Target, a bacterial DUF1871 domain-containing protein: MANVEAVQAILRRWDPMDLAPGEFAPADEYDSYAPQIVSLVAQGCSVEQIFDHLQRLRSGMVCMRENPKHDKEIAGEIIATLRGDLGMDFNPSVSQ

Starting nanobody: EVQLVESGGGLVQAGGSLRLSCVASGITIKNDPMAWYRQPPGNERDWVATIMPSSTYYADSVKGRFTVSRDNAKNTLYLQMNSLEPEDTATYYCWDHLNFIWGQGTLVTVSS

Predicted starting complex, target first:
Amino acid sequence: MANVEAVQAILRRWDPMDLAPGEFAPADEYDSYAPQIVSLVAQGCSVEQIFDHLQRLRSGMVCMRENPKHDKEIAGEIIATLRGDLGMDFNPSVSQ
Amino acid sequence: EVQLVESGGGLVQAGGSLRLSCVASGITIKNDPMAWYRQPPGNERDWVATIMPSSTYYADSVKGRFTVSRDNAKNTLYLQMNSLEPEDTATYYCWDHLNFIWGQGTLVTVSS
Repeated sequence: MANVEAVQAILRRWDPMDLAPGEFAPADEYDSYAPQIVSLVAQGCSVEQIFDHLQRLRSGMVCMRENPKHDKEIAGEIIATLRGDLGMDFNPSVSQ
Repeated sequence: EVQLVESGGGLVQAGGSLRLSCVASGITIKNDPMAWYRQPPGNERDWVATIMPSSTYYADSVKGRFTVSRDNAKNTLYLQMNSLEPEDTATYYCWDHLNFIWGQGTLVTVSS
């Protein structure tokens, strides 16, 4: 299961422009944002830092209303999804 | 050095056309979400158009008159502006939404 693909699926549900990707717009409209987010999580970014990143992305989009509750939920989902996988595949605490 | 440089602005009569260019250097914009914004004199910066990997989107005020496009071989974003109106007078900015980079802006003045 590729981390980029997992984040792409989450970003389609994030849908900050209300495009309904895969239904009323191409499914891939937000896919290009995923690799950078995966990299940020791999660098150790917190849920709050991912949330800040999503807010920054939203603010650069078409005059969309702020939605910090949704952005925080999505950031939490991204972290939970990737760190579940990262915890299984990556062992930074095994320095012992 | 990473930068976006706009050009093509100038003075044009109402009903006329201009094409703005935004040349990227230091990054490749091929699949980046990119946008044009404009700031009318004394006002806030307003969204004009967005180009995504597969689609384009426009503000209602410019829909049908403006077309955003890109030429990947030239690493350049374009804004074709037709049927210009005095209310289109503004400084136009190019924006790379993925990398959070603004251009310096190019002034468009539309006279009656």

The site combines the target's loop residues Met17, Leu19, Pro26 and the acidic Asp28 with a helix carrying Glu29, Tyr30, Ser32, Tyr33 and Gln36, and a stretch from Arg56 to Val62. At the start, the binder's CDR2 lies against the acidic part, CDR1 and CDR3 meet at target Tyr33, and the framework reaches target Gly60 and Val62. Numbering runs sequentially along each chain, without an antibody numbering scheme.

All structures and binding outcomes here are computational estimates, and none has been measured. Each step makes replacements in the parent, meaning the best design so far.

Step 1 pairs P33A with F100V. The binder's Pro33 in CDR1 rests on target Tyr33, and Phe100 in CDR3 on target His53, Arg56 and Leu57. The pair is predicted to be harmful, and no reliable binding arrangement emerges. Both side chains shrink, which may remove useful nonpolar contact.

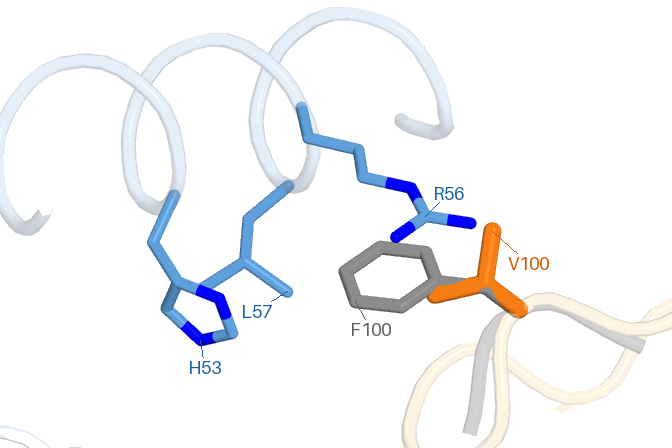
F100V overlaid on the parent's pose near target His53, Arg56 and Leu57, with the old side chain gray, the new orange and target residues blue. Here and below, any dashes link polar atoms that lie close in one sampled model; the description keeps to bonds found in a majority of the models.

Step 2 is S54L, at a CDR2 serine that touches target Pro26 and hydrogen-bonds to Asp28. The prediction is that this is harmful, and the binder's placement becomes uncertain. Leucine has no hydroxyl to offer the carboxylate, a likely cause.

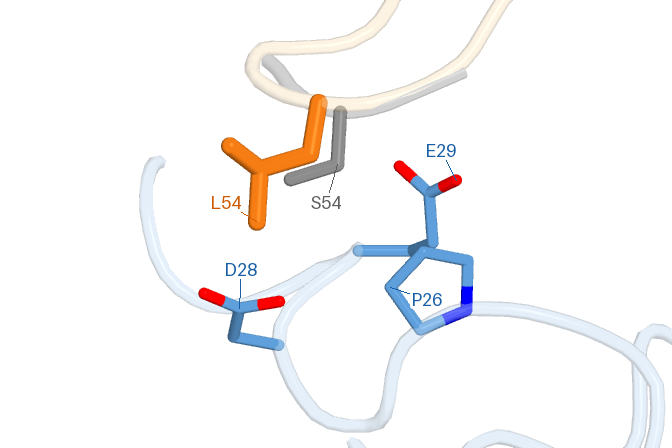
S54L beside target Pro26, Asp28 and Glu29.

Step 3 combines Y57R and L98F. Tyr57 in CDR2 lies on target Met17 and Leu19, and Leu98 in CDR3 on target Tyr33. Together they are predicted to be harmful, leaving no dependable model of the complex. Either a charge against nonpolar residues or the bulkier ring could be responsible, and the starting design remains the parent.

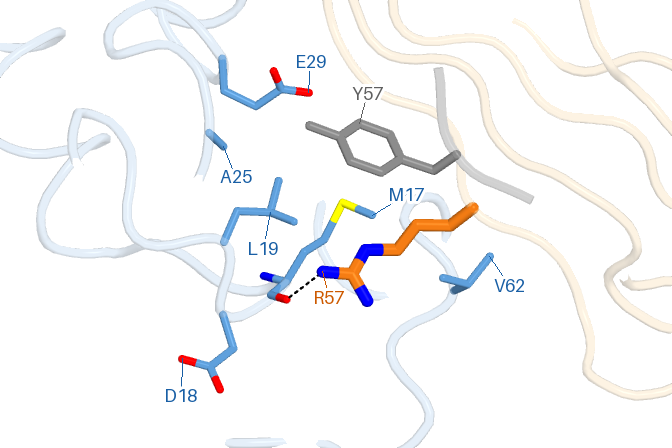
Y57R among target Met17, Leu19, Glu29 and Val62.

Step 4 makes P53Y in CDR2, where proline only grazes target Glu29 and Ser32. This replacement is predicted to be helpful and is carried forward. Tyr53 packs against target Asp28 and Glu29 and forms a backbone hydrogen bond to Glu29, while the binder's His97 gains a bond to the Gly60 backbone. Proline lacks a backbone NH, so removing it may matter more than adding the ring.

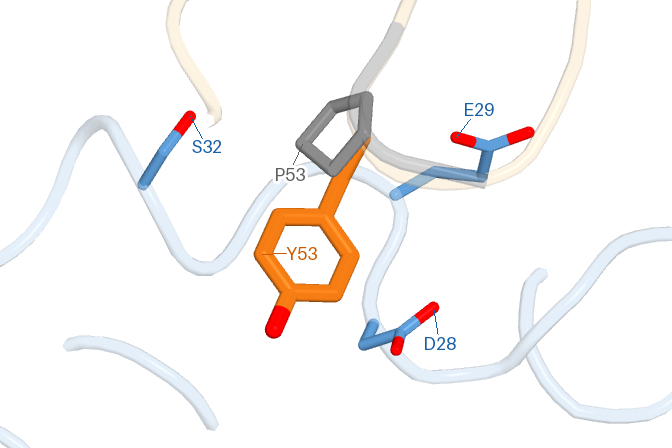
P53Y next to target Asp28, Glu29 and Ser32.

Step 5 brings T56A and H97Q. Thr56 in CDR2 has no lasting contact. His97 in CDR3 sits among target Tyr33, Leu57, Gly60 and Met61, hydrogen-bonding to Tyr33 and the backbones of Leu57 and Gly60. Predicted to be helpful, the pair joins the parent. Gln97 keeps the bonds to Tyr33 and Leu57, the binder's Trp95 now leans on Gly60, and Ala56 stays off the target. The flexible amide may fit better, though neither replacement is tested alone.

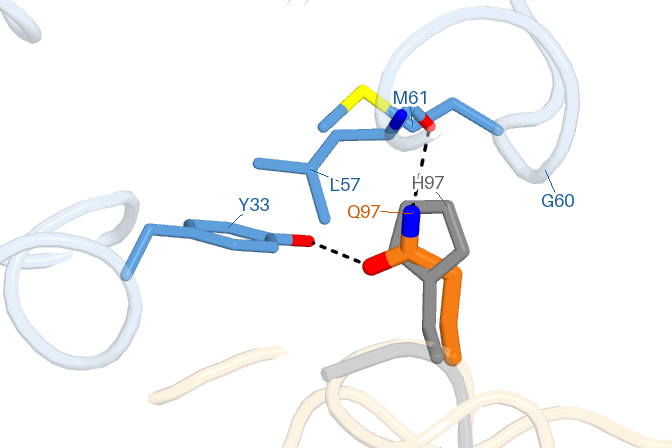
H97Q among target Tyr33, Leu57, Gly60 and Met61.

Step 6 applies S54D and Y57I. Ser54 bonds to target Asp28 and, through its backbone, Glu29. In this parent Tyr57 rests on target Leu19 and bonds to Glu29. The combination is predicted to be very harmful, with no trustworthy placement. Aspartate may repel the target's acids, and isoleucine cannot supply tyrosine's hydrogen bond.

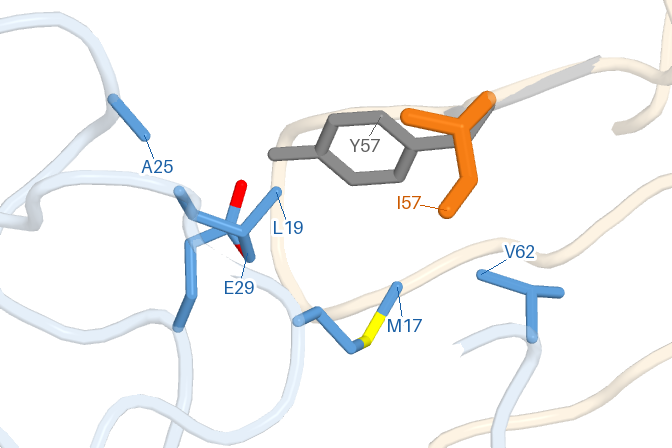
Y57I overlaid on the parent's pose near target Met17, Leu19 and Glu29.

Step 7 tries S54Y with N99W, changing the serine bonded to target Asp28 and a CDR3 asparagine bonded to target Gln36. The pair is predicted to be harmful. Tyr54 still reaches Pro26 and Glu29 but loses the Asp28 bond, Trp99 only brushes Gln36, and the binder's Tyr57 loses its bond to Glu29. The added bulk apparently does not make up for these polar contacts.

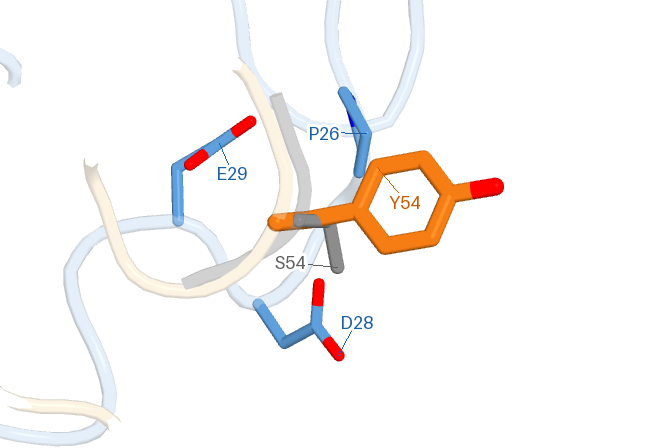
S54Y beside target Pro26, Asp28 and Glu29.

Step 8 joins P33F to S55N. Pro33 lies against target Tyr33, and Ser55 in CDR2 bonds to target Glu29 through both backbone and side chain. The predicted effect is strongly harmful, and the binder finds no clear position. Either larger side chain could crowd a close fit.

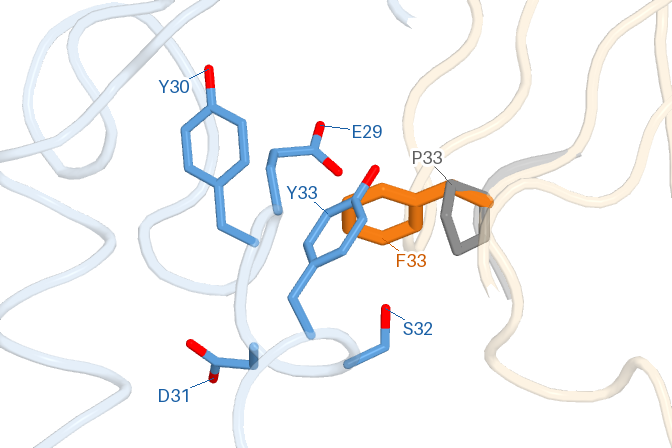
P33F overlaid on the parent's pose near target Tyr30, Ser32 and Tyr33.

Step 9 combines Y57I with W95R, replacing the tyrosine on target Leu19 and Glu29 and the CDR3 tryptophan on target Gly60. These are predicted to be very harmful, and the modelled complex is unreliable. Both aromatic rings go at once, so their shares of the loss cannot be separated.

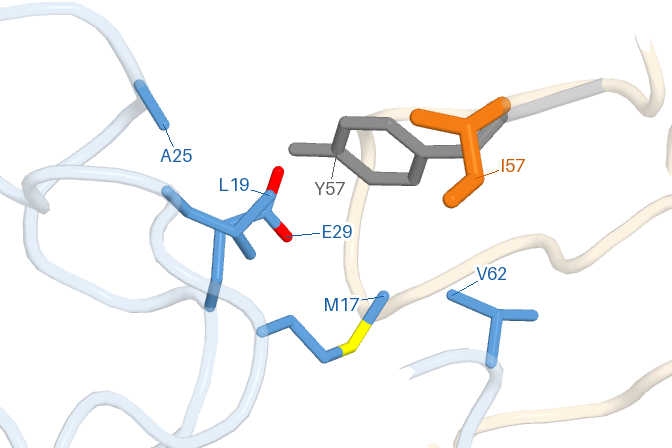
Y57I overlaid on the parent's pose near target Leu19, Glu29 and Val62.

Step 10 is Q97L alone, at the glutamine that bonds to target Tyr33 and the Leu57 backbone. Leucine is predicted to be severely harmful and yields no credible pose. It is similar in size but cannot form side-chain hydrogen bonds, which suggests that this spot needs a polar group despite its nonpolar neighbors.

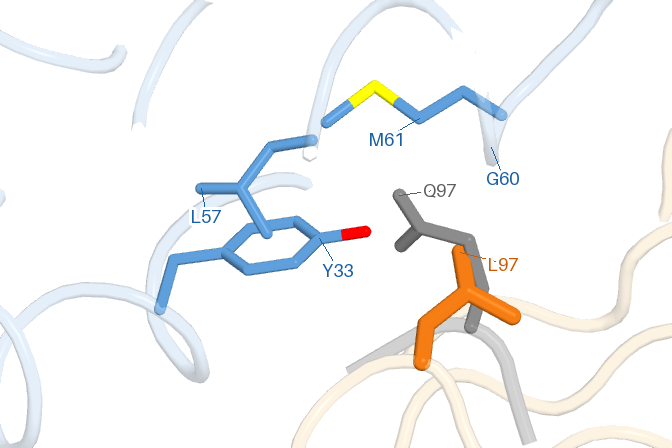
Q97L among target Tyr33, Leu57, Gly60 and Met61.

Step 11 introduces Y53W and L98D. Tyr53 lies along target Asp28 and Glu29, and Leu98 against target Tyr33 and Gln36. The pair is predicted to be highly harmful, with the binding geometry unresolved. Tryptophan may be too large, or aspartate may be a poor partner for the target's aromatic ring.

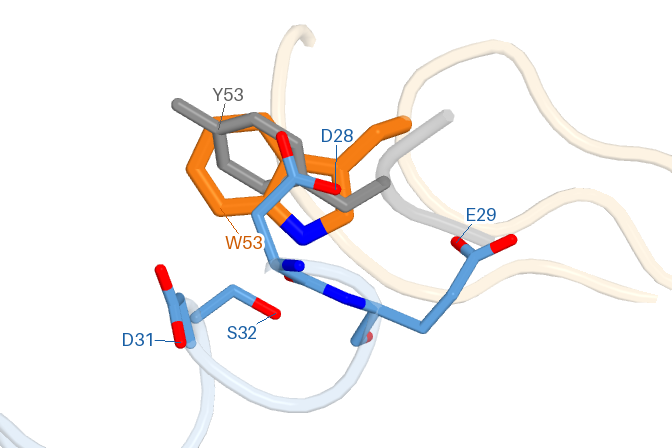
Y53W overlaid on the parent's pose near target Asp28, Glu29, Asp31 and Ser32.

Step 12 makes N31R and D32N in CDR1. Asn31 has a backbone hydrogen bond to target Ser32, and Asp32 has no persistent contact. This pair is predicted to be helpful and is kept. Arg31 retains the bond, Asn32 grazes Ser32, and the binder's Tyr53 now packs against it too, while Trp95 eases off Gly60. These small shifts explain little, but a more positive loop plausibly suits the acidic surface.

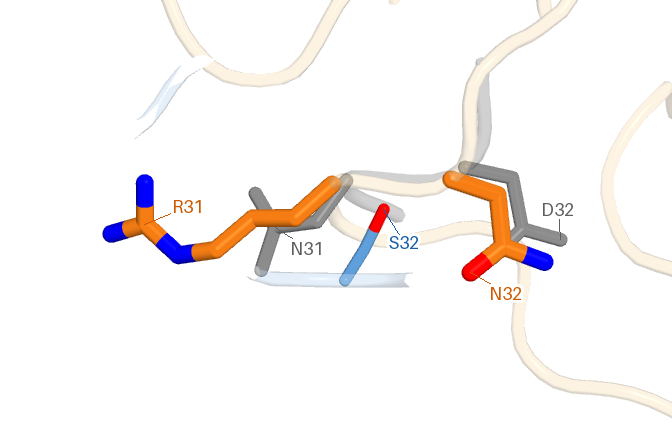
N31R and D32N beside target Ser32.

Step 13 tests P33R and Y57L, at the proline on target Tyr33 and the tyrosine on target Leu19 and Glu29. The result is predicted to be very harmful, and no convincing complex forms in the model. Arginine may not fit the compact proline's place, and leucine gives up the bond to Glu29.

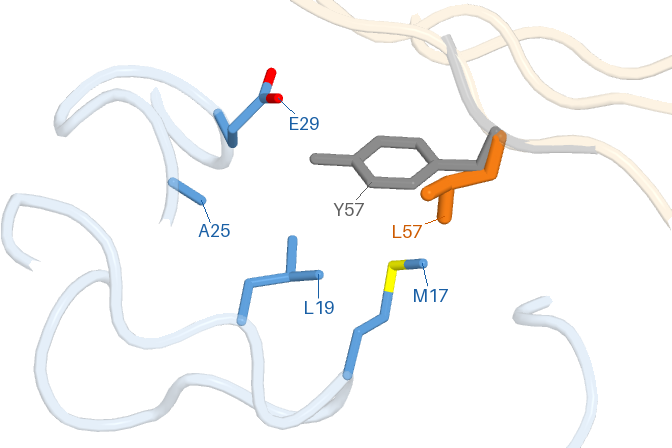
Y57L overlaid on the parent's pose near target Met17, Leu19 and Glu29.

Step 14 pairs Y53S with S55A. Tyr53 by now spans target Asp28, Glu29, Asp31 and Ser32, and Ser55 bonds to Glu29. The replacements are predicted to be helpful, giving a new parent. Ser53 bonds to the Asp28 backbone, Ala55 packs against Pro26, and both keep their backbone bonds to Glu29. The binder's Arg31 gains a salt bridge with Asp28, perhaps because the departing ring leaves room, although credit belongs to the pair.

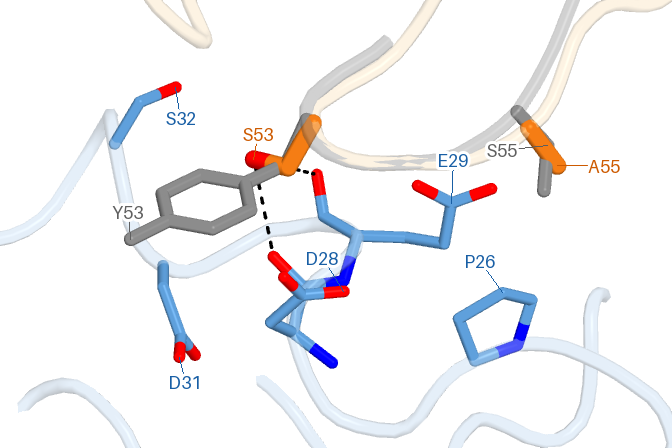
Y53S and S55A near target Pro26, Asp28, Glu29 and Ser32.

Step 15 is W95Q, at a tryptophan that now makes only glancing contact with target Gly60. It is predicted to be very harmful. Gln95 makes no lasting contact, and the binder's Gln97 loses its hold on target Tyr33 and the Leu57 backbone, bonding to the Gly60 backbone instead. Trp95 probably supports the shape of CDR3, so a residue can matter while hardly touching the target.

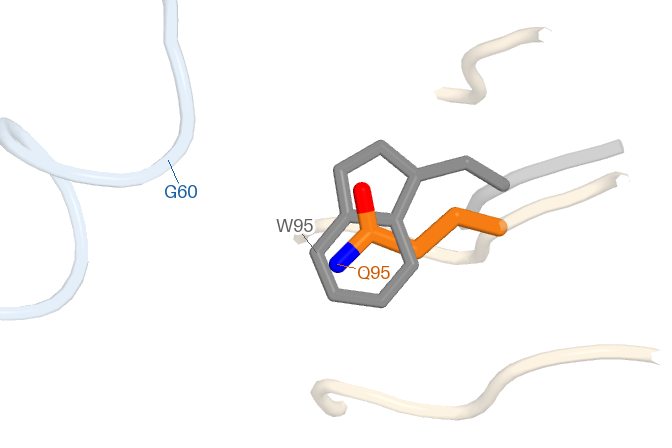
W95Q near target Gly60.

Step 16 makes A55F, where alanine touches target Pro26 and its backbone bonds to Glu29. The replacement is predicted to be harmful. Phe55 keeps these contacts and adds target Ala25, and Trp95 returns to Gly60, but the binder's Tyr57 comes away from Glu29. The ring seems to gain contact at its neighbor's expense.

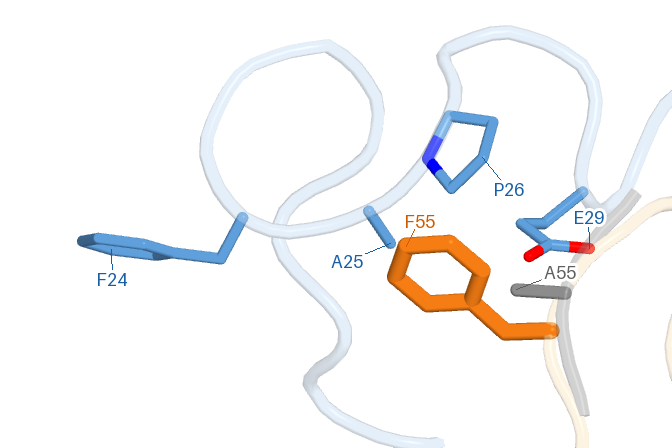
A55F near target Phe24, Ala25, Pro26 and Glu29.

Step 17 combines S53D and L98I. Ser53 nestles against target Asp28 and Glu29, and Leu98 against target Tyr33 and Gln36. A strongly harmful effect is predicted, without a settled binding position. Repulsion from the target's acids is plausible, though isoleucine's different branching may also contribute.

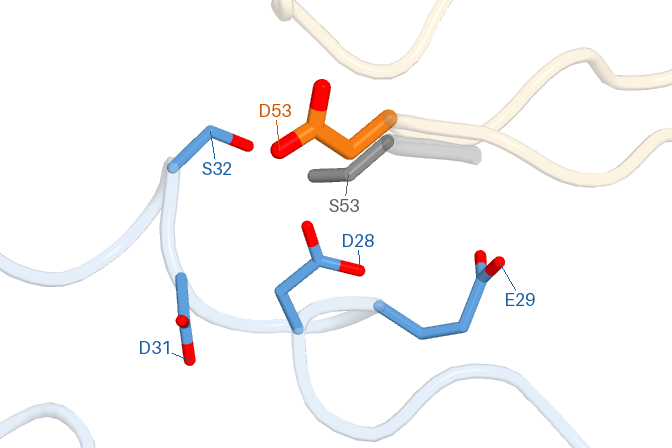
S53D near target Asp28, Glu29, Asp31 and Ser32.

Step 18 makes S54L in the current parent, whose serine touches target Pro26 and bonds to Asp28 and Glu29. Here it is predicted to be very harmful. Leu54 keeps the Pro26 contact and the backbone bond to Glu29, and Trp95 packs on Gly60, but the Asp28 bond disappears and Tyr57 separates from Glu29. As with tyrosine here, a larger residue seems to disturb the loop's polar contacts.

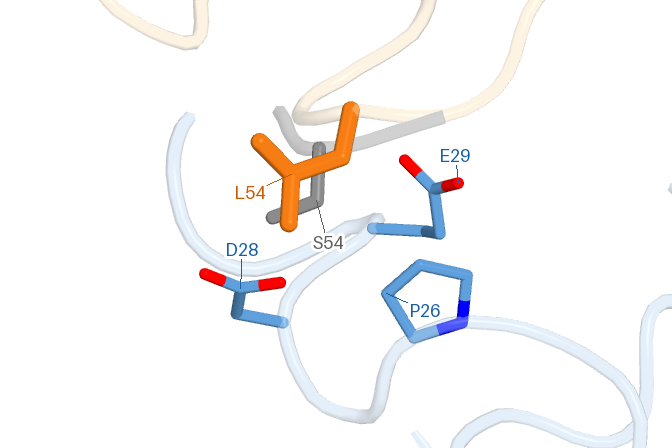
S54L against target Pro26, Asp28 and Glu29.

The best design is the one from step 14, carrying N31R, D32N, P53S, S55A, T56A and H97Q. It is predicted to bind far better than the start, with a confidently modelled interface.

Final sequence: EVQLVESGGGLVQAGGSLRLSCVASGITIKRNPMAWYRQPPGNERDWVATIMSSAAYYADSVKGRFTVSRDNAKNTLYLQMNSLEPEDTATYYCWDQLNFIWGQGTLVTVSS

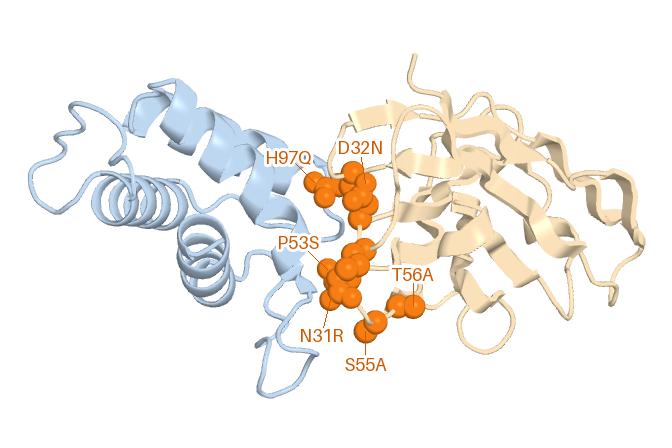
The final complex, with the target pale blue, the binder pale orange and side chains that differ from the start as orange spheres.

Against target Pro26, Asp28 and Glu29, the predictions favor a compact, uncharged CDR2 whose backbone can bond to Glu29. That means Ser53 in place of proline, Ser54 for its bond to Asp28, and a small residue at 55. Binder Tyr57 adds a ring for Leu19 and a hydroxyl for Glu29, and Arg31 supplies a positive charge for Asp28.

Around target Tyr33 and Leu57, they favor a hydrogen-bonding side chain at binder position 97, preferably glutamine, with Trp95 behind it. Binder Pro33, Leu98 and Phe100 provide the surrounding nonpolar contact. These three and Tyr57 change only in paired replacements, so their individual importance is less certain. The binder's Trp47 and Met52, never varied, cover target Val62 and the Met17 and Tyr30 patch, respectively.

The predictions argue against bulk at binder positions 54 and 55, leucine at 97, loss of Trp95 and, more tentatively, new negative charges facing the target's acids.